# A nanobody against the helical face of an ArsR family regulator

## The target and its site

The target is an ArsR family transcriptional regulator from Streptomycetaceae.

Target sequence: MSQEVLERLREASVPVFGNRYRAELMLALASADGRGVCLGDLAVARQVQASVYHAPMRALVEAGLARKLPRTVGERRRWYRRSDDDALWQCLADLLSRLAQAPVPMRVG

Starting nanobody: EVQLVESGGGLVQPGGSLRLSCAASGFFLLLHSMSWVRQAPGKGLEWVATIEALTNKTDYVDSVQGRFTISRDNAKKSLYLQMNSLRAEDTAVYYCARGPDDPFSGRGVIDKRGQGTLVTVSS

The two are predicted to dock like this:
């Protein structure tokens, strides 16, 4: 995913979802295979501090859109997976795709 | 659980057309780059076309540019390859492949591929 698309998602994420990092976090949950999302690995891939994902992921778990996976012995990293509502996640995936493709909003000087 | 199933291959005369389909399941198609690759008899795999995740930008190998069109229908969870002006050199088994565009999947993400569908272009 290009840096331009990522920045577009972040800019849209504030007015639409109330957090700069929620759109890309939801995108990560939607595109993950059955293993889910590790916040640390995502942060490395996105070149941000993992802490930027803590509040938006907590909100998604509280809303029932994601769940924290149980930690296995020896695993220090936290894994999250999207909920099993495929119809809902299809709608979210469509929304996120449209936001990523949306024209850049009019600039204010 | 990720599955890709190709169909639509067959025998066609030079200059003819075919439309290949790929049914995708177990993932949200629109969120992944998808490709068609082909293998001619006795040859290695050749990349044919890609449709990029999210942006839907398309790219093609030079030998098919202008003749083939990759597209997808996210509601039907299907990827397509429209092949026009077919030539004998297009004879191959065509595979639908999920590409490495997802940064969370690591280096191995490109490795989902269907069983293939045979296209034979012959007089």
């Amino acid at each position: 995913m290009s840096q331009e698309v990522l920045e577009r998602l972040r800019e849209a994420s504030v007015p639409v979802f109330g957090n700069r990092y929620r759109a890309e976090l939801m995108l990560a949950l939607a595109s993950a295979d059955g293993r889910g999302v590790c916040l640390g690995d995502l942060a490395v891939a996105r070149q941000v501090q993992a802490s930027v994902y803590h509040a938006p992921m907590r909100a998604l778990v509280e809303a029932g859109l994601a769940r924290k996976l149980p930690r296995t012995v020896g695993e220090r990293r936290r894994w999250y997976r999207r909920s099993d509502d495929d119809a809902l996640w299809q709608c979210l995936a469509d929304l996120l795709s449209r936001l990523a493709q949306a024209p850049v909003p009019m600039r204010v000087g | 659980e990720v599955q890709l199933v190709e169909s639509g291959g067959g025998l066609v005369q030079p200059g003819g057309s075919l439309r290949l389909s790929c049914a995708a399941s177990g993932f949200f198609l629109l969120l992944h780059s998808m490709s068609w690759v082909r293998q001619a008899p006795g040859k290695g795999l050749e990349w044919v076309a890609t449709i990029e995740a999210l942006t839907n930008k398309t790219d093609y190998v030079d030998s098919v540019q202008g003749r083939f069109t990759i597209s997808r229908d996210n509601a039907k969870k299907s990827l397509y390859l429209q092949m026009n002006s077919l030539r004998a050199e297009d004879t191959a088994v065509y595979y639908c492949a999920r590409g490495p565009d997802d940064p969370f999947s690591g280096r191995g993400v490109i490795d989902k591929r269907g069983q293939g569908t045979l296209v034979t272009v012959s007089s």

Residues are numbered sequentially along each chain, not by an antibody scheme. All structures and binding changes here are computed, not measured.

The site is mostly helical. Target Leu27, Ala30, Trp89, Ala93, Ser97 and Ala100 offer a largely nonpolar surface, bordered by Ser31, Asp33, Arg46, Asp94, Gln101 and the N terminus. The starting nanobody covers it with Phe28, Leu30 and Leu31 from CDR1 and Leu54 from CDR2. Binder His32 hydrogen bonds to the backbone of target Ser31. In CDR3, Arg98 forms a salt bridge with target Asp33, and Phe104 rests against target Arg46.

Each trial mutates the current lead, which at first is this starting design.

## CDR2, CDR3 and the rim of the site

Trial 1 introduces T55S/P103A, and predicted association with the target is disfavored relative to the current lead. Binder Thr55 only grazes target Val5 and Gln101, and binder Pro103 only grazes target Arg46, yet the variant has no reliable bound pose. Such light contacts do not explain the loss. Replacing proline may loosen CDR3, but the two mutations are not separated here.

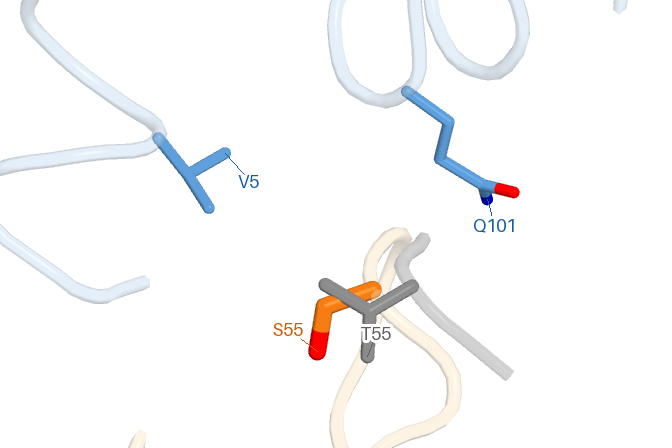
T55S, with the old side chain in gray, the new one in orange, and target Val5 and Gln101 in blue. Here and below, any dashes link polar atoms that lie close in one sampled model; a bond that most other predictions lack is treated as absent in the text.

If N56Y/F104D goes ahead, as in trial 2, the current lead is expected to remain the better binder. Tyr56 lies against target Gln101 and hydrogen bonds to it, where Asn56 hardly reached. However, Asp104 gives up the packing of Phe104 on target Arg46 and forms no salt bridge in return. The pose also shifts, and binder Leu54 leaves target Met1 and Leu27. The lost packing seems to outweigh the new bond.

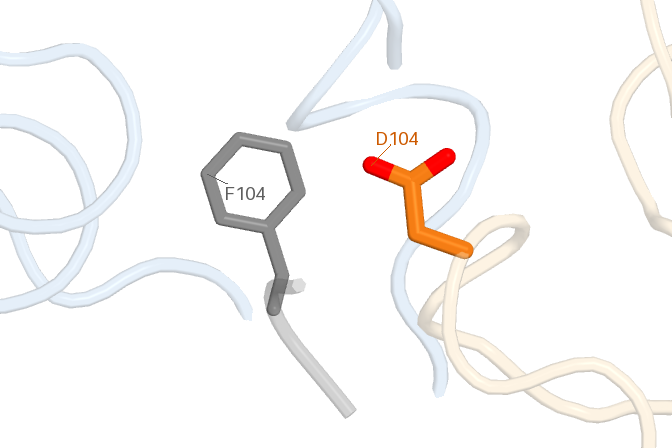
F104D, with the old binder laid onto the new pose and no target residue near enough to draw.

After L31E/L54V/P103G in trial 3, predicted binding deteriorates sharply. In the current lead, Leu31 sits on target Leu27, Ala30 and Ala93, while Leu54 covers target Met1, Leu27, Ser97 and Ala100. The variant cannot be placed with confidence. A carboxylate on a nonpolar surface, a shorter side chain at 54 and a more flexible CDR3 could each contribute.

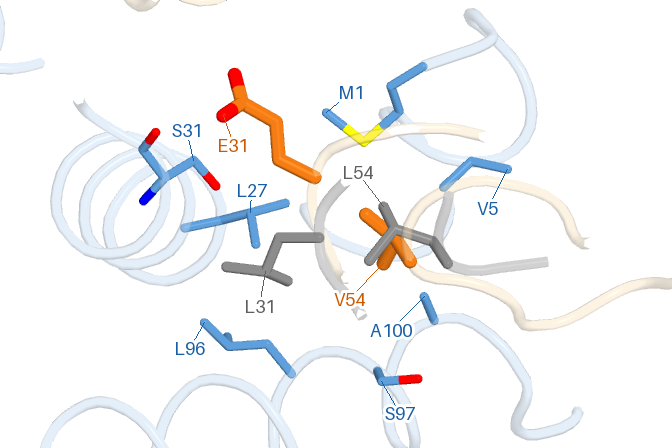
L54V and L31E among target residues including Met1, Leu27, Ser97 and Ala100.

In trial 4, the N56L/R98N variant is modelled to bind far less tightly than the current lead. Binder Asn56 has only a glancing contact with target Gln101 to lose, whereas Arg98 supplies the salt bridge to target Asp33. No dependable pose emerges. Asparagine is short and neutral, so loss of the charge pair is the likelier cause.

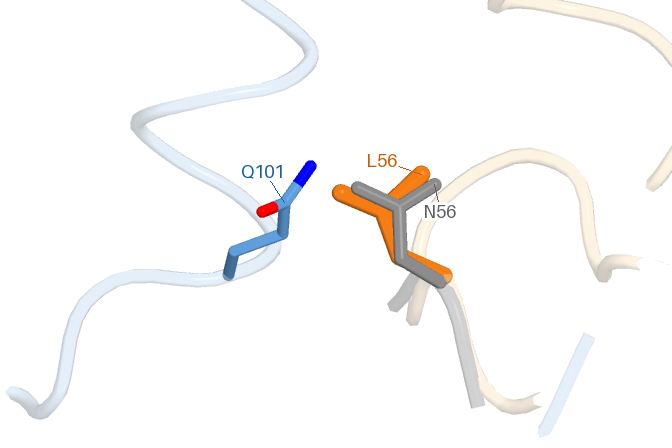
N56L beside target Gln101.

With L54F/T55S in trial 5, predicted binding improves. Phe54 keeps the leucine's contacts with target Met1, Leu27, Ser97 and Ala100 and adds Val5, although the backbone hydrogen bond to target Gln101 goes. Ser55 makes no lasting contact, and binder Pro103 now reaches target Met1. The larger ring plausibly fills this nonpolar patch more completely, though a contribution from T55S cannot be excluded. Both mutations are carried forward in the current lead.

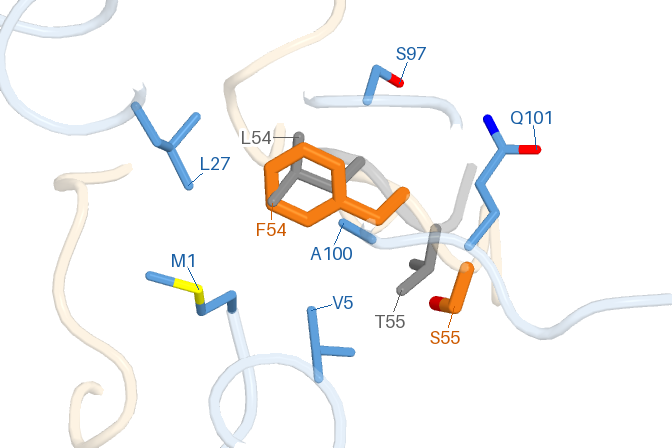
L54F and T55S with target Met1, Val5, Leu27, Ser97, Ala100 and Gln101.

## The helical face and target Asp33

The F28Q/F54S variant of trial 6 is predicted to bind much worse. Binder Phe28 lies across target Ala30, Trp89, Gln90 and Ala93, and Phe54 covers the patch around target Leu27 and Ala100. With both rings replaced by smaller polar groups, no convincing complex forms. Lost nonpolar burial is the natural reading, but the share of each ring is unknown.

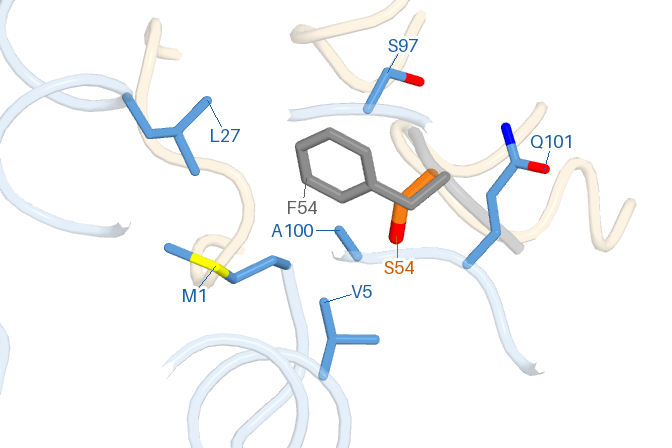
F54S laid onto the earlier pose, with target residues including Val5, Leu27, Ser97 and Ala100.

For the binder carrying R98T/D101S in trial 7, computed association is strongly disfavored relative to the current lead. The mutations remove the salt bridge from Arg98 to target Asp33 and shorten Asp101, which leans on target Ser31. The pose becomes uncertain. As in trial 4, a large loss accompanies a neutral residue at 98, which points toward the salt bridge.

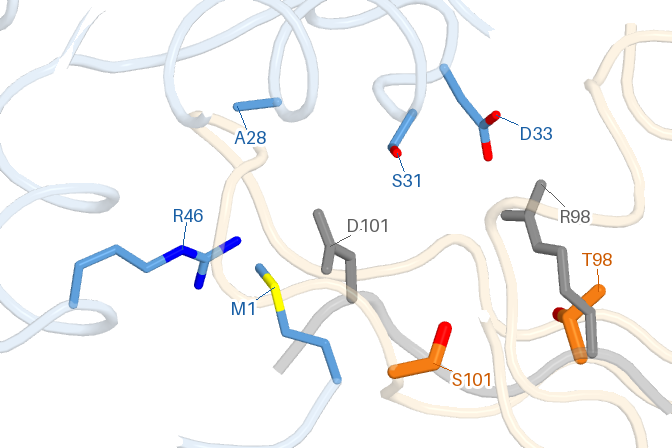
D101S and R98T laid onto the earlier pose, near target Ser31, Asp33 and Arg46.

If H32Y/F54R is adopted, as in trial 8, the current lead is expected to be the better binder by far. Tyr32 hydrogen bonds to the backbone of target Ser31, a residue that His32 now only brushes. Arg54 contacts target Ser97 and Gln101 but abandons Met1, Val5, Leu27 and Ala100. Elsewhere, binder Leu30 loses target Ser97, while binder Phe28 and Asp102 gain target Arg82 and Met1, respectively. The gains apparently cannot offset exchanging a ring for a charge at the nonpolar patch.

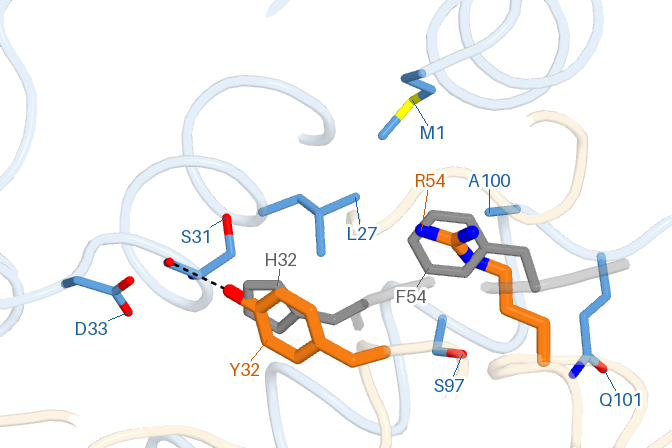
F54R and H32Y with target residues including Leu27, Ser31, Ser97 and Gln101.

After L31I/P103D/F104Q in trial 9, modelled binding deteriorates greatly. In the current lead, Leu31 meets target Leu27, Ala30 and Ala93, Pro103 meets target Met1 and Arg46, and Phe104 meets target Gln3 and Gln47. The variant finds no settled pose. Isoleucine branches closer to the backbone and may fit poorly, but the two polar replacements in CDR3 could equally be responsible.

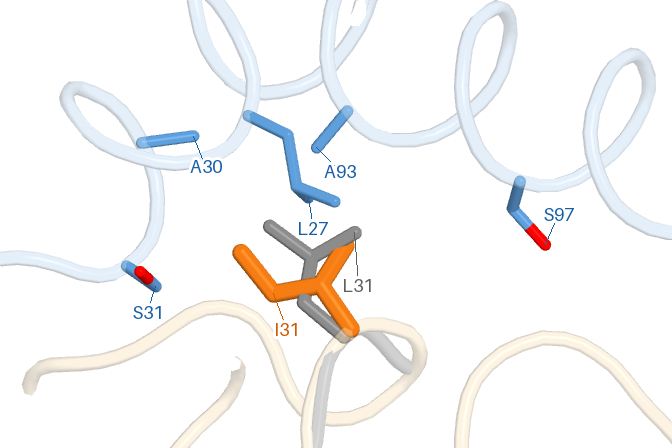
L31I with target Leu27, Ala30, Ser31, Ala93 and Ser97.

In trial 10, the complex with the L31R/D101E variant is predicted to be much weaker than that of the current lead. Its geometry is unresolved. D101E only lengthens an acid beside target Ser31, while L31R brings a long, charged side chain to target Leu27, Ala30 and Ala93. Together with trial 3, this suggests that position 31 accepts neither charge.

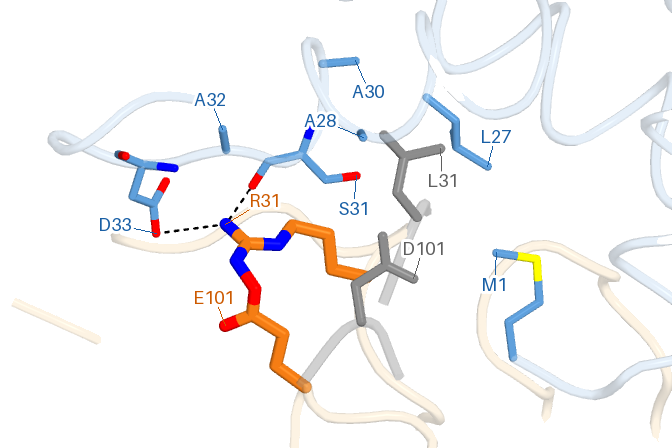
L31R and D101E with target residues including Leu27, Ala30, Ser31 and Asp33.

## CDR1 and CDR3 around target Ser31

With H32F/P100R/D101G in trial 11, predicted binding suffers. Phe32 contacts target Ser31 more fully than histidine does, Gly101 retains only a trace of the aspartate's contact there, and position 100 stays off the target. Binder Phe28 gains target Arg82 and Phe54 gains target Gln101, but binder Asp111 comes close to target Asp33. That repulsion or a more flexible CDR3 might be the cost, though the contacts do not settle it.

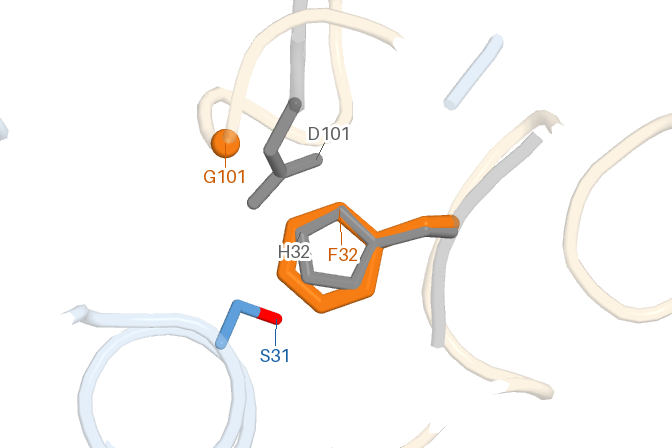
D101G and H32F beside target Ser31, with the old binder laid onto the new pose.

The F27L/L30N/L31Y variant of trial 12 is expected to bind far worse. Binder Phe27 only skims target Asp33, but Leu30 rests on target Ala93, Asp94 and Ser97, and Leu31 on target Leu27, Ala30 and Ala93. No trustworthy pose remains. Tyrosine may be too bulky for the space at 31, although three changes in one loop prevent a firm assignment.

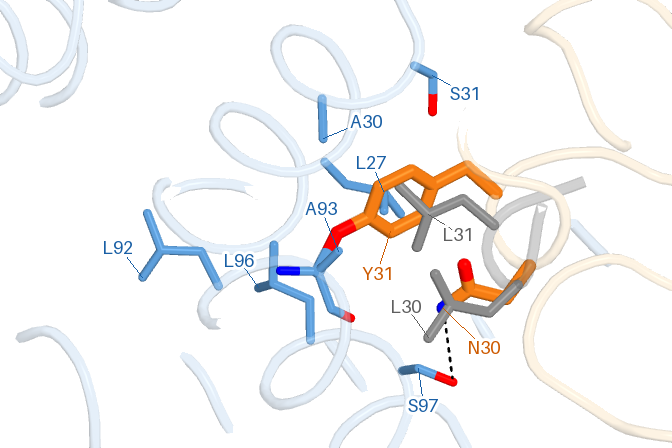
L31Y and L30N with target residues including Leu27, Ala30, Ala93 and Ser97.

For the binder carrying D101G/P103L in trial 13, modelled association is disfavored relative to the current lead. Gly101 replaces packing against target Ser31 with a backbone hydrogen bond, and Leu103 contacts target Met1 and Leu27 instead of Met1 and Arg46. Binder Phe54 trades target Met1 for packing and a backbone hydrogen bond at Gln101, and Phe28 gains target Arg82. These contacts do not explain a loss. Glycine at 101, shared with trial 11, may make the loop costlier to order.

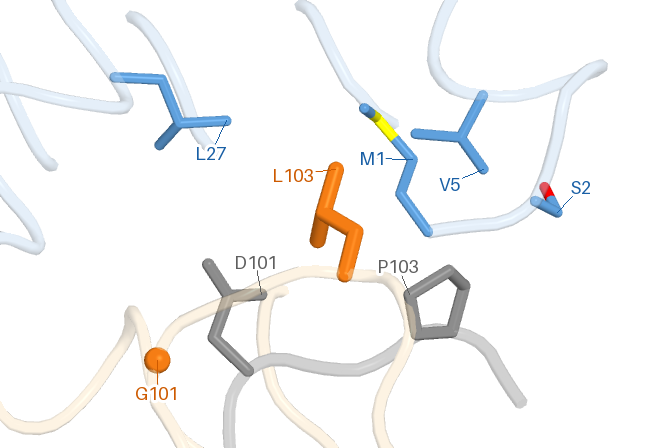
P103L and D101G with target Met1, Ser2, Val5 and Leu27, the old binder laid onto the new pose.

If H32F/P103L goes ahead, as in trial 14, the current lead is predicted to be outperformed. Phe32 turns a faint contact with target Ser31 into steady packing, and binder Phe28 gains target Arg82. Leu103 touches target Met1 and Arg46 more lightly than proline does, and binder Phe54 loses Met1. A better seated CDR1 is a plausible source of the gain. Each mutation previously lost in the company of D101G, which adds to the suspicion on that glycine. Both join the current lead.

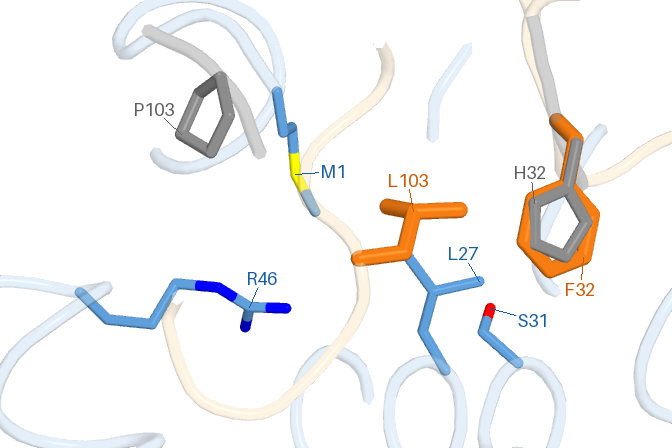
P103L and H32F with target Met1, Leu27, Ser31 and Arg46, the old binder laid onto the new pose.

## The acidic borders and the target's N terminus

After L30N/D101S in trial 15, computed binding remains comparable. Asn30 exchanges the leucine's packing on target Ala93, Asp94 and Ser97 for a hydrogen bond to Asp94. Ser101 brushes target Ser31, where Asp101 no longer holds a contact, and binder Phe54 gains backbone hydrogen bonds to target Ser97 and Gln101. Polar bonds seem to balance the lost packing, so L30N alone is unlikely to explain trial 12. The current lead stays.

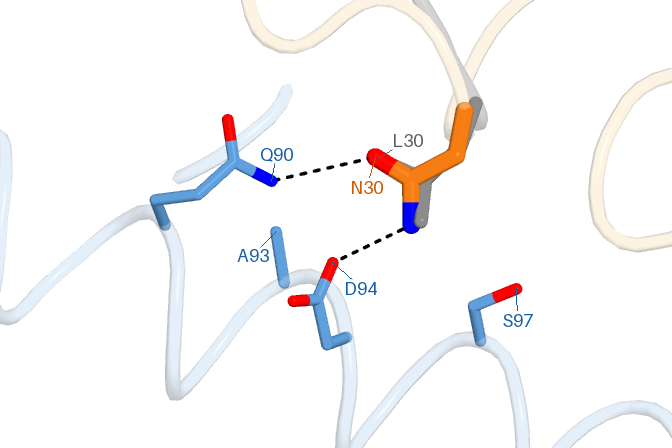
L30N with target Gln90, Ala93, Asp94 and Ser97.

In trial 16, the R98K/G106Y variant is modelled to bind much less tightly than the current lead. Binder Arg98 pairs with target Asp33, Gly106 has no stable contact, and the variant has no clear pose. Lysine keeps the charge but lacks arginine's reach and its flat group of hydrogen bond donors. That geometry may matter, or tyrosine may distort a loop that needs glycine.

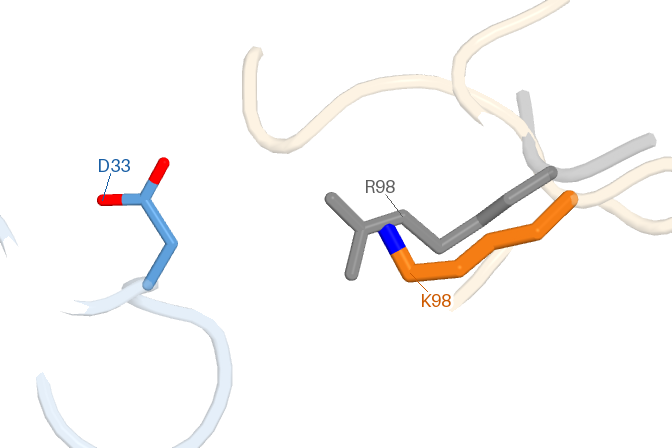
R98K beside target Asp33.

With A53K/G99H/D101S in trial 17, predicted binding improves. None of the three original residues holds a steady target contact. Afterward, Lys53 just reaches target Met1, Ser101 just reaches target Ser31, and His99 still has no partner, so the contacts explain little. Added net positive charge near an acidic border, or a stiffer CDR3, might help. All three mutations enter the current lead.

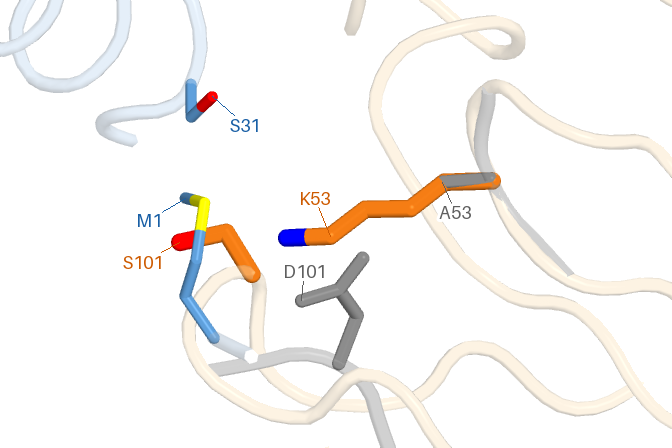
D101S and A53K with target Met1 and Ser31, the old binder laid onto the new pose.

The L30N/P100R variant of trial 18 is predicted to bind about as well as the current lead. Asn30 again swaps packing on target Ala93, Asp94 and Ser97 for a hydrogen bond to Asp94, and neither proline nor arginine at 100 engages the target. As in trial 15, the exchange looks even. Neither mutation is kept.

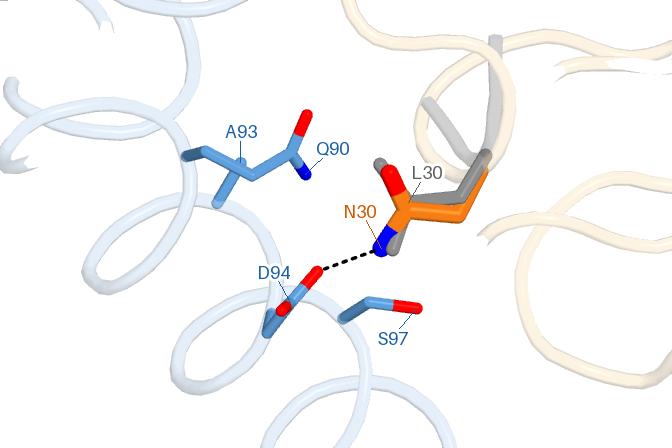
L30N beside target Gln90, Ala93, Asp94 and Ser97.

## The whole interface

The best design overall comes from trial 17. It carries H32F/A53K/L54F/T55S/G99H/D101S/P103L, has a confidently modelled interface, and is predicted to bind far better than the starting nanobody.

Final sequence: EVQLVESGGGLVQPGGSLRLSCAASGFFLLLFSMSWVRQAPGKGLEWVATIEKFSNKTDYVDSVQGRFTISRDNAKKSLYLQMNSLRAEDTAVYYCARHPSDLFSGRGVIDKRGQGTLVTVSS

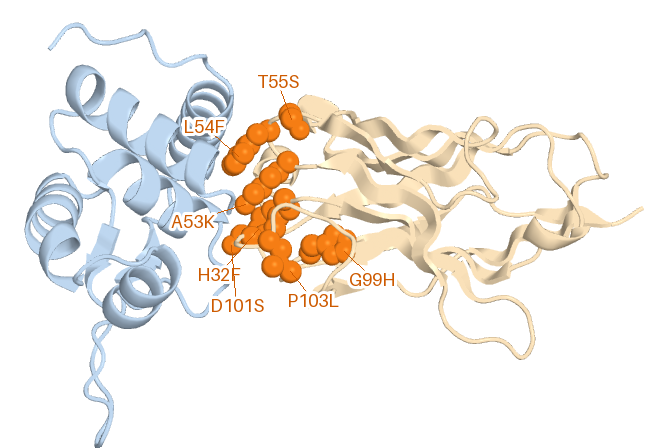
The final complex, with the target in pale blue, the binder in pale orange, and side chains that differ from the start as orange spheres.

The predictions favor a nonpolar core on the target's helices. Binder Phe28 spans target Ala30, Arg82, Trp89, Gln90 and Ala93, and Leu31 sits on target Leu27, Ala30 and Ala93. Phenylalanine is favored at 54, over target Leu27, Ser97 and Ala100, and at 32, against target Ser31, though each arrived with a second mutation. Beside this core, the predictions favor Arg98 paired with target Asp33. Every variant that replaces Leu31 or Arg98 fares far worse, even with isoleucine or lysine, although none tests those changes alone.

The rim appears more adaptable. Position 30 accepts either leucine for packing or asparagine for a hydrogen bond to target Asp94. In the final model, binder Asp102 forms a salt bridge with target Arg46 and Phe104 rests on target Val5. Binder Asp111 remains close to target Asp33, a possible repulsion that no trial addresses.

On balance, the predictions favor keeping rings at 28, 32 and 54, leucine at 31 and arginine at 98. They weigh against charged or small polar residues in the core, extra bulk at 31 and, more tentatively, new glycines in CDR3.